Engineer: The binder covers a patch of strands and loops on the biotin carboxyl carrier protein of acetyl-CoA carboxylase from Klebsiella pneumoniae. It is a nanobody, numbered sequentially along its chain, as is the target.

Target sequence: VLIRNMTYAAPEATDVAGDGKIRAPMDGAVVNILVNEGDQVVKGQTLLILEAMKIQQQIKSELDGVVAEILGQQGQQVKKRQMLFSIQI

Starting nanobody: QVQLQESGGGLVQAGGSLRLSCAASGSTLSDYNVTWYRQAPGKQREWVATMDIFGNIYYASSVEGRFTLSRDNAKNTVYLQMNSLKPEDTAVYYCNLRANNDNYWGQGTQVTVSS

Predicted structure:
Amino acid sequence: VLIRNMTYAAPEATDVAGDGKIRAPMDGAVVNILVNEGDQVVKGQTLLILEAMKIQQQIKSELDGVVAEILGQQGQQVKKRQMLFSIQI
Amino acid sequence: QVQLQESGGGLVQAGGSLRLSCAASGSTLSDYNVTWYRQAPGKQREWVATMDIFGNIYYASSVEGRFTLSRDNAKNTVYLQMNSLKPEDTAVYYCNLRANNDNYWGQGTQVTVSS
Repeated sequence: VLIRNMTYAAPEATDVAGDGKIRAPMDGAVVNILVNEGDQVVKGQTLLILEAMKIQQQIKSELDGVVAEILGQQGQQVKKRQMLFSIQI
Repeated sequence: QVQLQESGGGLVQAGGSLRLSCAASGSTLSDYNVTWYRQAPGKQREWVATMDIFGNIYYASSVEGRFTLSRDNAKNTVYLQMNSLKPEDTAVYYCNLRANNDNYWGQGTQVTVSS
């Protein structure tokens, strides 16, 4: 008796934004850091304030998790896509 | 100098209630994320609840529905109302203020829930 293996297609790679790495959405300056390493955070919670073109932007967690690493520093100029936080599930 | 004073801890029977206070001097509480943490002997510090600088409130799943965080700006004080207390809630409770490069901690208040 031959047993035929059925192969399911692997899911496509997930969106980078859902990987727990929170990145600057634009160039700007870090003006306020609001959380500590080890904090439990929820999706939508503001972690940091970024100022771009004199307008403050709230940088929010994209998932529930624990703040593993804070990479941004107050006063730091950051570029679009620069990693600011690592959130561990 | 920023100073935080937690108070309101004590011994209470399971099912009872306590209200913890975190009074600040030398700062305005509404400029900070205000977080309660707790730590039982031999365990890691556990996040309990945060009120952010915008007034949004977040709770740990273990306390949601039982604990309520509030603020009185005139008294520069944050309250943690703890209802339906369980022995598992026994811990030292700490108040924390976080914003900018500031990271201030109180000395904690003991909560003991007996069965």

What does that surface offer?

Analyst: It mixes nonpolar side chains, including Leu34, Val42 and Ile49, with polar ones such as Asn32, Asn36, Gln58, Gln74 and the acidic Asp39. All structures and effects here come from computer modelling, and none is confirmed by experiment.

Engineer: Take N103R. In CDR3, Asn103 hydrogen-bonds to the target's Asn36.

Analyst: The variant is a poorer predicted binder, with no reliable placement on the target. Arginine may be too long to replace that close amide pairing. The starting sequence remains the working design.

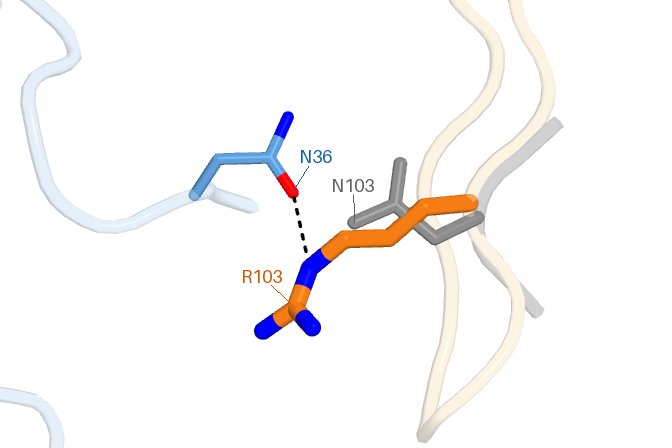
N103R beside the target's Asn36, with the old side chain gray, the new one orange and target residues blue. These views use one predicted model apiece and draw its polar contacts as dashes; only those that persist from model to model count as bonds in the text.

Engineer: What about A99L? This CDR3 alanine only grazes the target's Asn32, Ile33 and Leu34.

Analyst: Predicted binding is stronger, and this becomes the working design. Leu99 rests against the target's Asn32, probably filling space that alanine leaves empty. Elsewhere, binder Arg98 gains a salt bridge to target Asp39, and binder Tyr58 a hydrogen bond to the target's Thr46 backbone. Binder Asn100 now bonds to target Asn32 through its side chain instead of its backbone, while binder Asn33 and Arg98 stop packing against target Leu34.

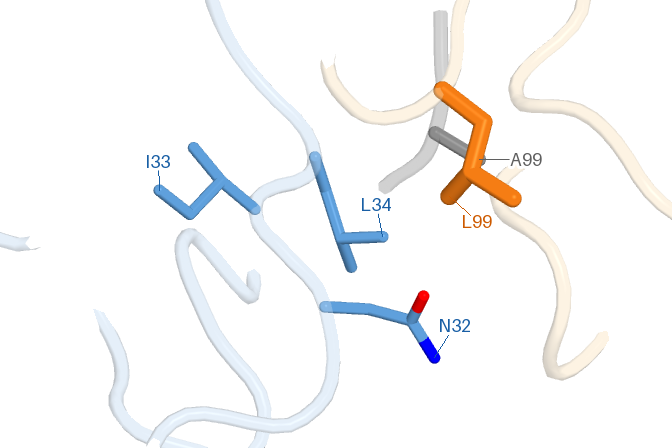
A99L with the target's Asn32, Ile33 and Leu34.

Engineer: And D102E, at a CDR3 aspartate with no lasting target contact?

Analyst: It is predicted to be neutral and is not kept. Glutamate preserves the charge and, though longer, finds no stable partner either.

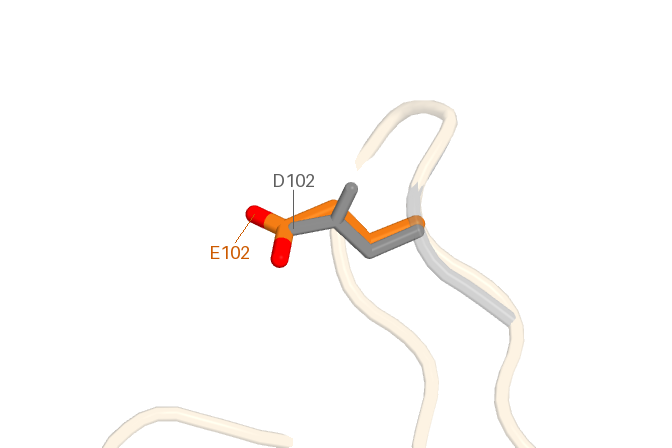
D102E, with no target residue near enough to show.

Engineer: In CDR1, Asn33 hydrogen-bonds to the backbone of the target's Leu34. What does N33D do?

Analyst: The predicted effect is strongly negative, and the complex becomes uncertain. Aspartate has nearly the same shape, but putting a charge beside a leucine is probably costly.

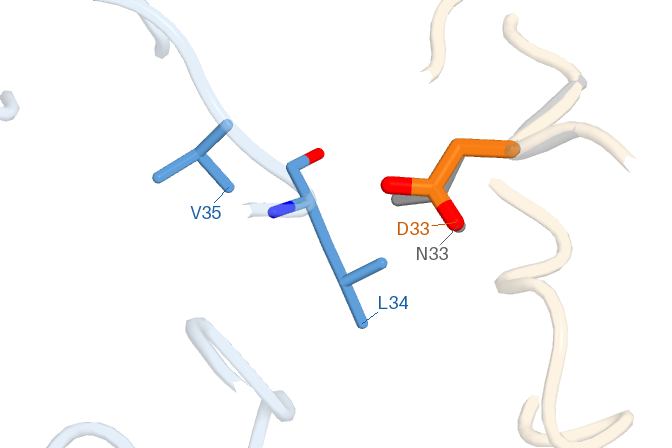
N33D, laid onto the earlier design's pose, with the target's Leu34 and Val35.

Engineer: Suppose N33Y replaces that same backbone-bonding asparagine.

Analyst: That is a much poorer predicted binder, again without a dependable binding position. The ring may be too large for the space beside the target's Leu34. Asn33 stays.

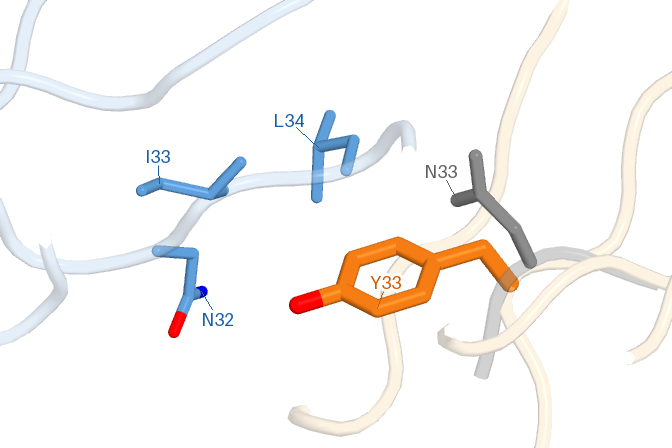
N33Y with the target's Asn32, Ile33 and Leu34.

Engineer: Arg98 in CDR3 lies against the target's Asn36 and forms the salt bridge to its Asp39. How does R98S fare?

Analyst: Predicted binding is far weaker. Serine only brushes the target's Leu34 and Asn36, the nanobody shifts, and its Tyr58 loses the bond to the target's Thr46 backbone. Arginine's reach and charge seem to help hold the whole arrangement, so it remains.

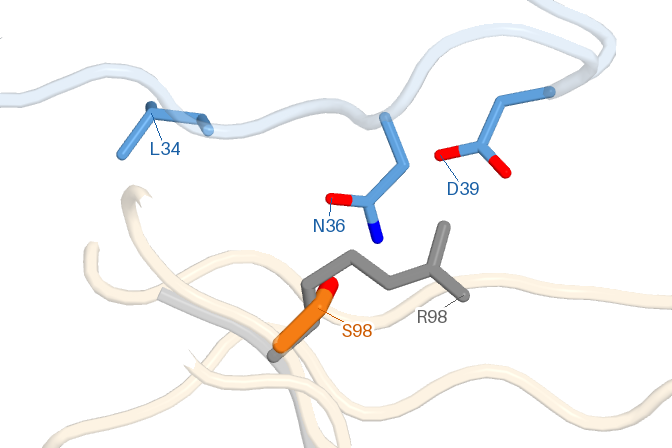
R98S with the target's Leu34, Asn36 and Asp39.

Engineer: In CDR2, Tyr58 sits against the target's Val42 and Gln45 while bonding to its Thr46 backbone. What happens with Y58N?

Analyst: It is predicted to be highly deleterious, leaving no trustworthy docking arrangement. Asparagine can form hydrogen bonds, but presumably lacks the length and broad face needed here.

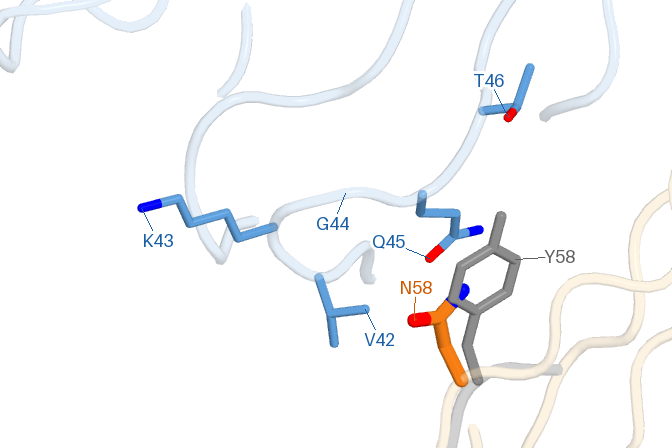
Y58N with the target's Val42, Lys43, Gly44, Gln45 and Thr46.

Engineer: And Y58L, exchanging the same ring and backbone bond for a nonpolar side chain?

Analyst: Here too predicted binding is much weaker, and the placement is doubtful. Leucine has neither a flat ring nor a hydroxyl, so being hydrophobic appears insufficient. Tyr58 is retained.

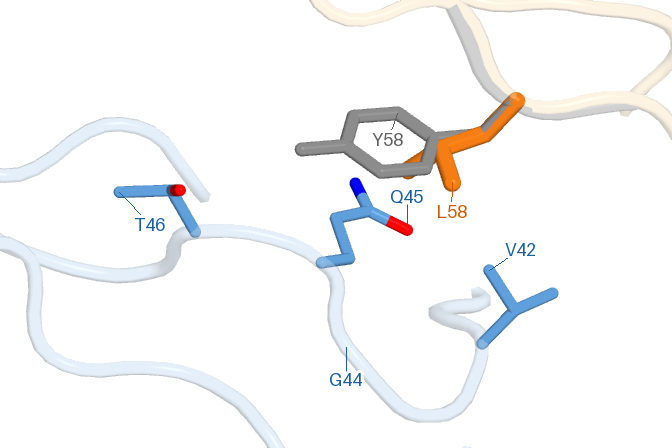
Y58L, overlaid on the earlier design's pose, with the target's Val42, Gly44, Gln45 and Thr46.

Engineer: Phe54, also in CDR2, leans on the target's Ile49 and Gln58. What does F54Y bring?

Analyst: A large negative predicted effect, with no convincing bound position. The added hydroxyl may crowd the site or be buried without a partner. The change is dropped.

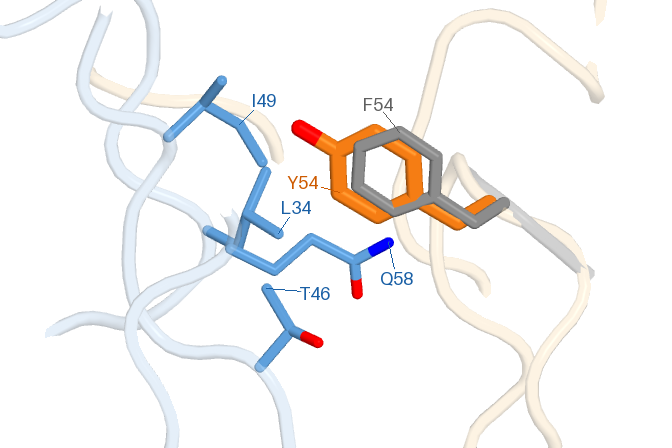
F54Y, placed on the earlier design's pose, with the target's Leu34, Thr46, Ile49 and Gln58.

Engineer: How about L29I? That CDR1 leucine makes no persistent contact with the target.

Analyst: Predicted binding is essentially unchanged, so Leu29 stays. Isoleucine makes no consistent contact either. Binder Asn100 loses a hydrogen bond to target Gln74, at no evident cost.

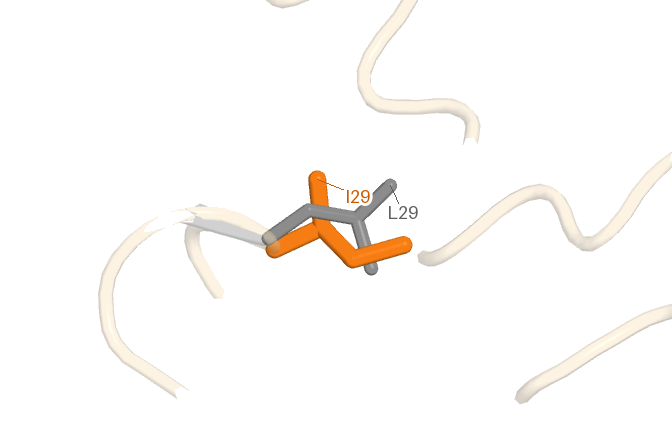
L29I, with no target residue within drawing distance.

Engineer: What if R98M replaces the arginine that touches the target's Asn36 and pairs with its Asp39?

Analyst: The variant is a far poorer predicted binder and has no well-defined position on the target. Methionine is long but uncharged. Together with serine, it suggests that the positively charged, hydrogen-bonding tip matters.

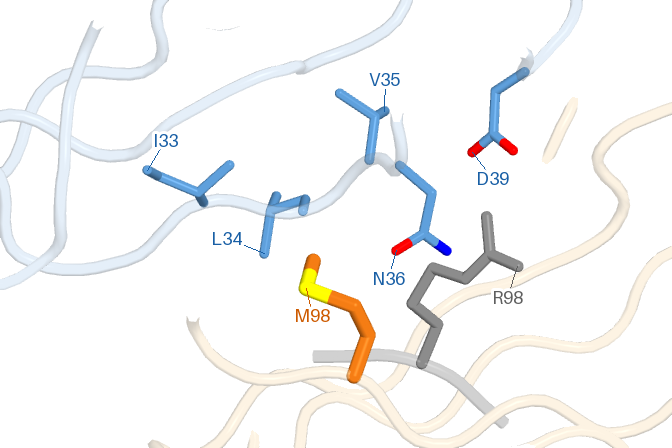
R98M with the target's Ile33, Leu34, Val35, Asn36 and Asp39.

Engineer: Ile53 in CDR2 nestles against the target's Leu34. What is the effect of I53S?

Analyst: It is predicted to be strongly deleterious, and the bound arrangement is unreliable. A small polar serine probably leaves that leucine without its nonpolar cover.

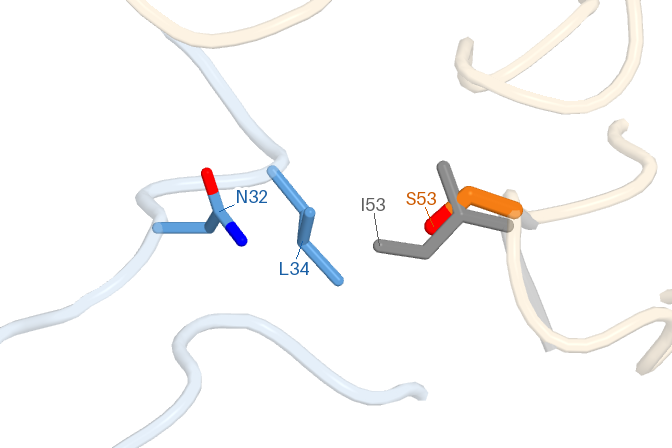
I53S, superimposed on the earlier design's pose, with the target's Asn32 and Leu34.

Engineer: And I53V, at the same contact with the target's Leu34?

Analyst: Predicted binding is weaker, though the drop is smaller than with serine. Valine still touches that leucine, but with one carbon fewer it likely fills the space less well. Ile53 remains.

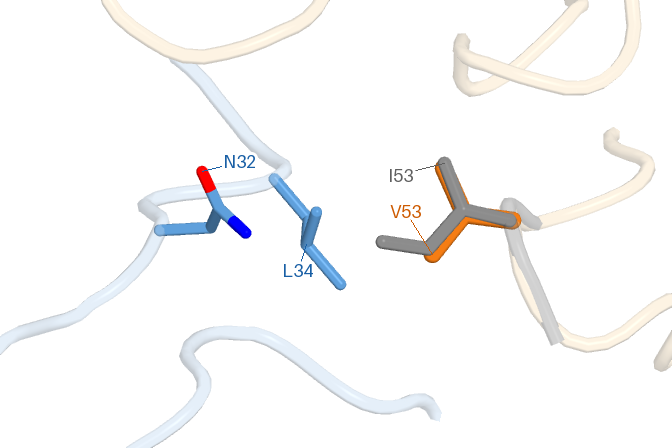
I53V with the target's Asn32 and Leu34.

Engineer: Y58F removes just the hydroxyl from the tyrosine that meets the target's Val42, Gln45 and Thr46 backbone. How does it compare?

Analyst: The predicted effect is heavily negative. The ring lies against the target's Val42, Gly44 and Gln45, but the backbone bond is gone, which points to the hydroxyl as important. Binder Arg98 also loses its salt bridge, and binder Asn100 its bond to target Asn32. Binder Tyr37 gains a bond to target Asp39 and binder Asn33 packs against target Leu34, evidently without compensating.

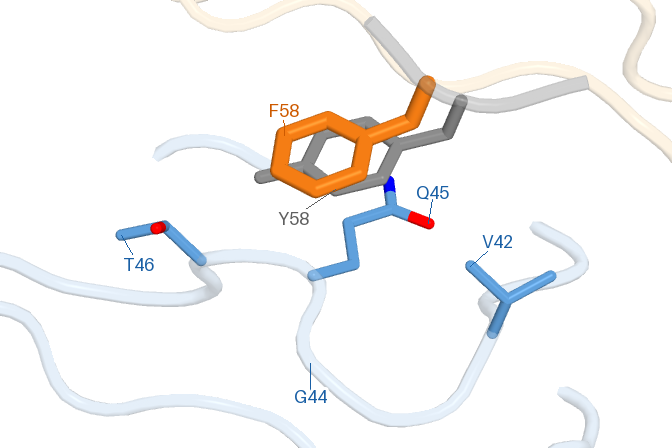
Y58F with the target's Val42, Gly44, Gln45 and Thr46.

Engineer: Now N33V, replacing the asparagine that bonds to the target's Leu34 backbone.

Analyst: This is a better predicted binder, and it joins A99L in the working design. Val33 gives up the hydrogen bond and presses against the target's Leu34, which binder Leu99 now contacts too. Given the results for aspartate and tyrosine, the site seems to prefer something compact and uncharged, with nonpolar contact outweighing the lost bond.

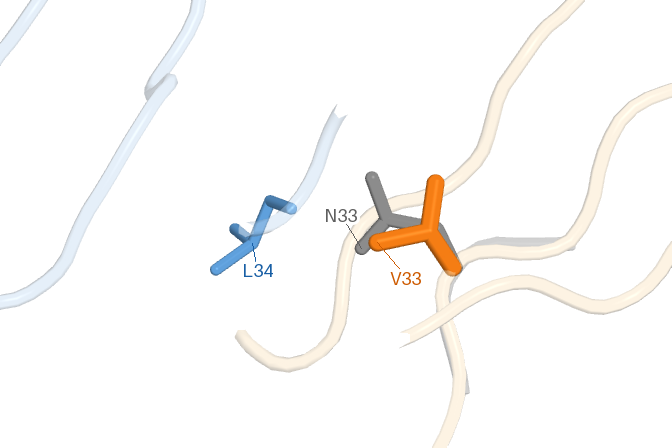
N33V with the target's Leu34.

Engineer: What about F54T, where the ring rests on the target's Ile49 and Gln58?

Analyst: Predicted binding is very much weaker, and no credible placement emerges. Threonine is probably too short and polar to cover that isoleucine, so it is not adopted.

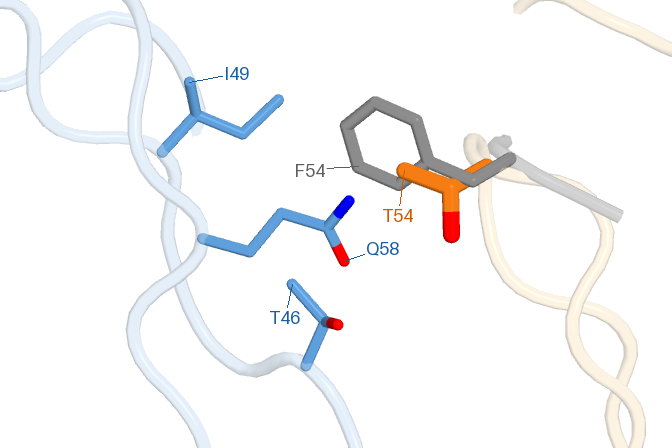
F54T, set onto the earlier design's pose, with the target's Thr46, Ile49 and Gln58.

Engineer: And F54L, for that same ring against the target's Ile49 and Gln58?

Analyst: It is predicted to be beneficial and is carried forward. Leucine keeps both contacts, while binder Asp52 now reaches target Leu34 and binder Ile53 reaches target Ile49. A slimmer side chain may let CDR2 settle closer, and unlike tyrosine or threonine it brings no hydroxyl.

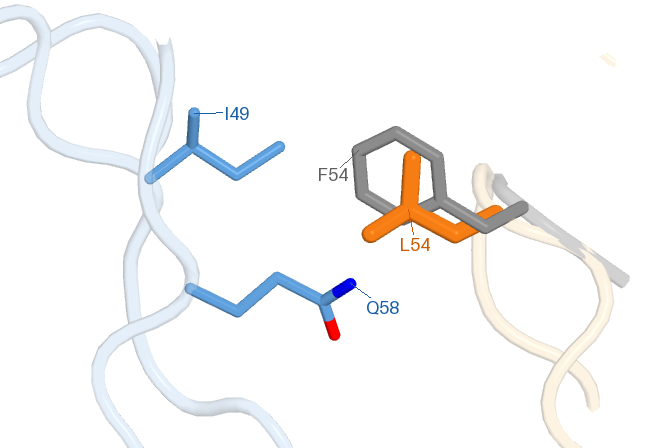
F54L with the target's Ile49 and Gln58, the old binder laid onto the new pose.

Engineer: How does Y58F behave in this updated design? Tyr58 still touches the target's Val42 and Gln45 and bonds to its Thr46 backbone.

Analyst: It is again a much poorer predicted binder. Phenylalanine contacts the target's Val42, Gly44 and Gln45, and this time the rest of the interface holds. That strengthens the inference that the hydroxyl's backbone bond is what is missed. Tyrosine stays.

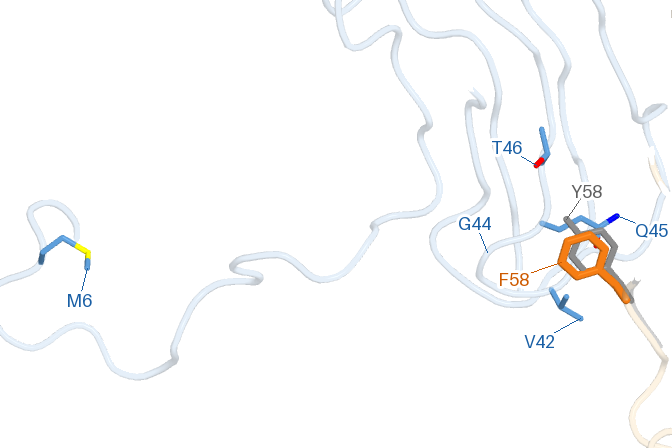
Y58F with the target's Met6, Val42, Gly44, Gln45 and Thr46.

Engineer: What does R98P do, at the arginine that meets the target's Asn36 and Asp39?

Analyst: It is predicted to be severely deleterious, and the complex cannot be placed with confidence. Like serine and methionine, proline cannot make the salt bridge, and it may also distort CDR3.

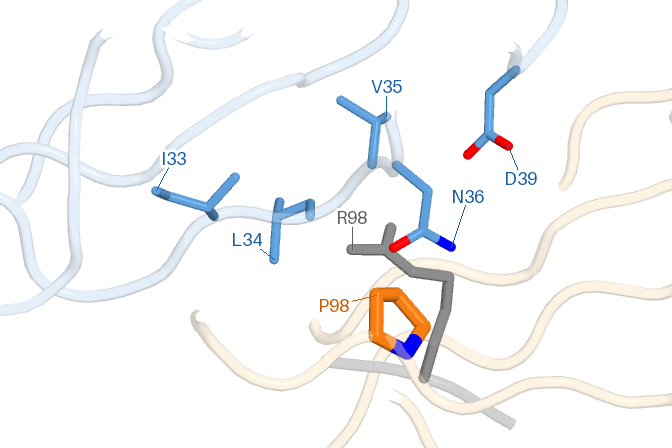
R98P with the target's Ile33, Leu34, Val35, Asn36 and Asp39.

Engineer: Which design comes out best overall?

Analyst: The one carrying N33V+F54L+A99L. It is a far better predicted binder than the start, with a confidently modelled interface.

Final nanobody: QVQLQESGGGLVQAGGSLRLSCAASGSTLSDYVVTWYRQAPGKQREWVATMDILGNIYYASSVEGRFTLSRDNAKNTVYLQMNSLKPEDTAVYYCNLRLNNDNYWGQGTQVTVSS

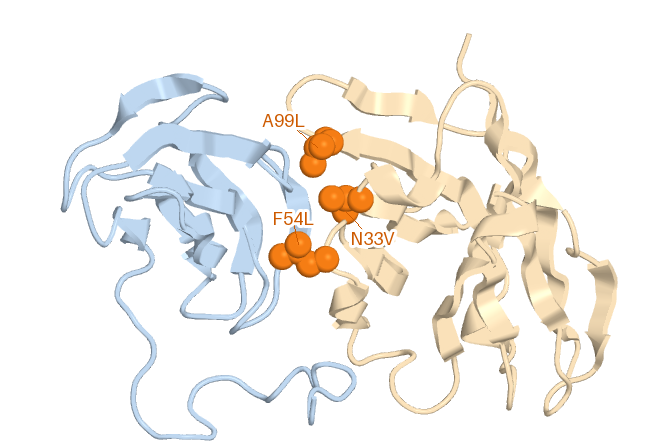
The final complex, with the target pale blue, the binder pale orange and side chains that differ from the start as orange spheres.

Engineer: So what does this target want from a binder?

Analyst: The predictions favor well-fitted nonpolar side chains around the target's Leu34 and Ile49: on the binder, a compact valine at 33, isoleucine at 53, and leucines at 54 and 99. They also favor specific polar anchors, with binder Arg98 pairing with target Asp39 and binder Tyr58 offering both its ring and a hydroxyl for the target's Thr46 backbone. Binder Asn100 bonds to the target's Asn32, Ile33 and Gln74, and framework Trp47 covers its Gln40 and Val42, though neither binder position is varied.

On the binder, the predictions argue against an acidic or bulky residue at 33, a smaller one at 53, a hydroxyl at 54, arginine at 103, and giving up either Tyr58 or Arg98. Conservative swaps at 29 and 102, which lack stable target contacts, make little predicted difference.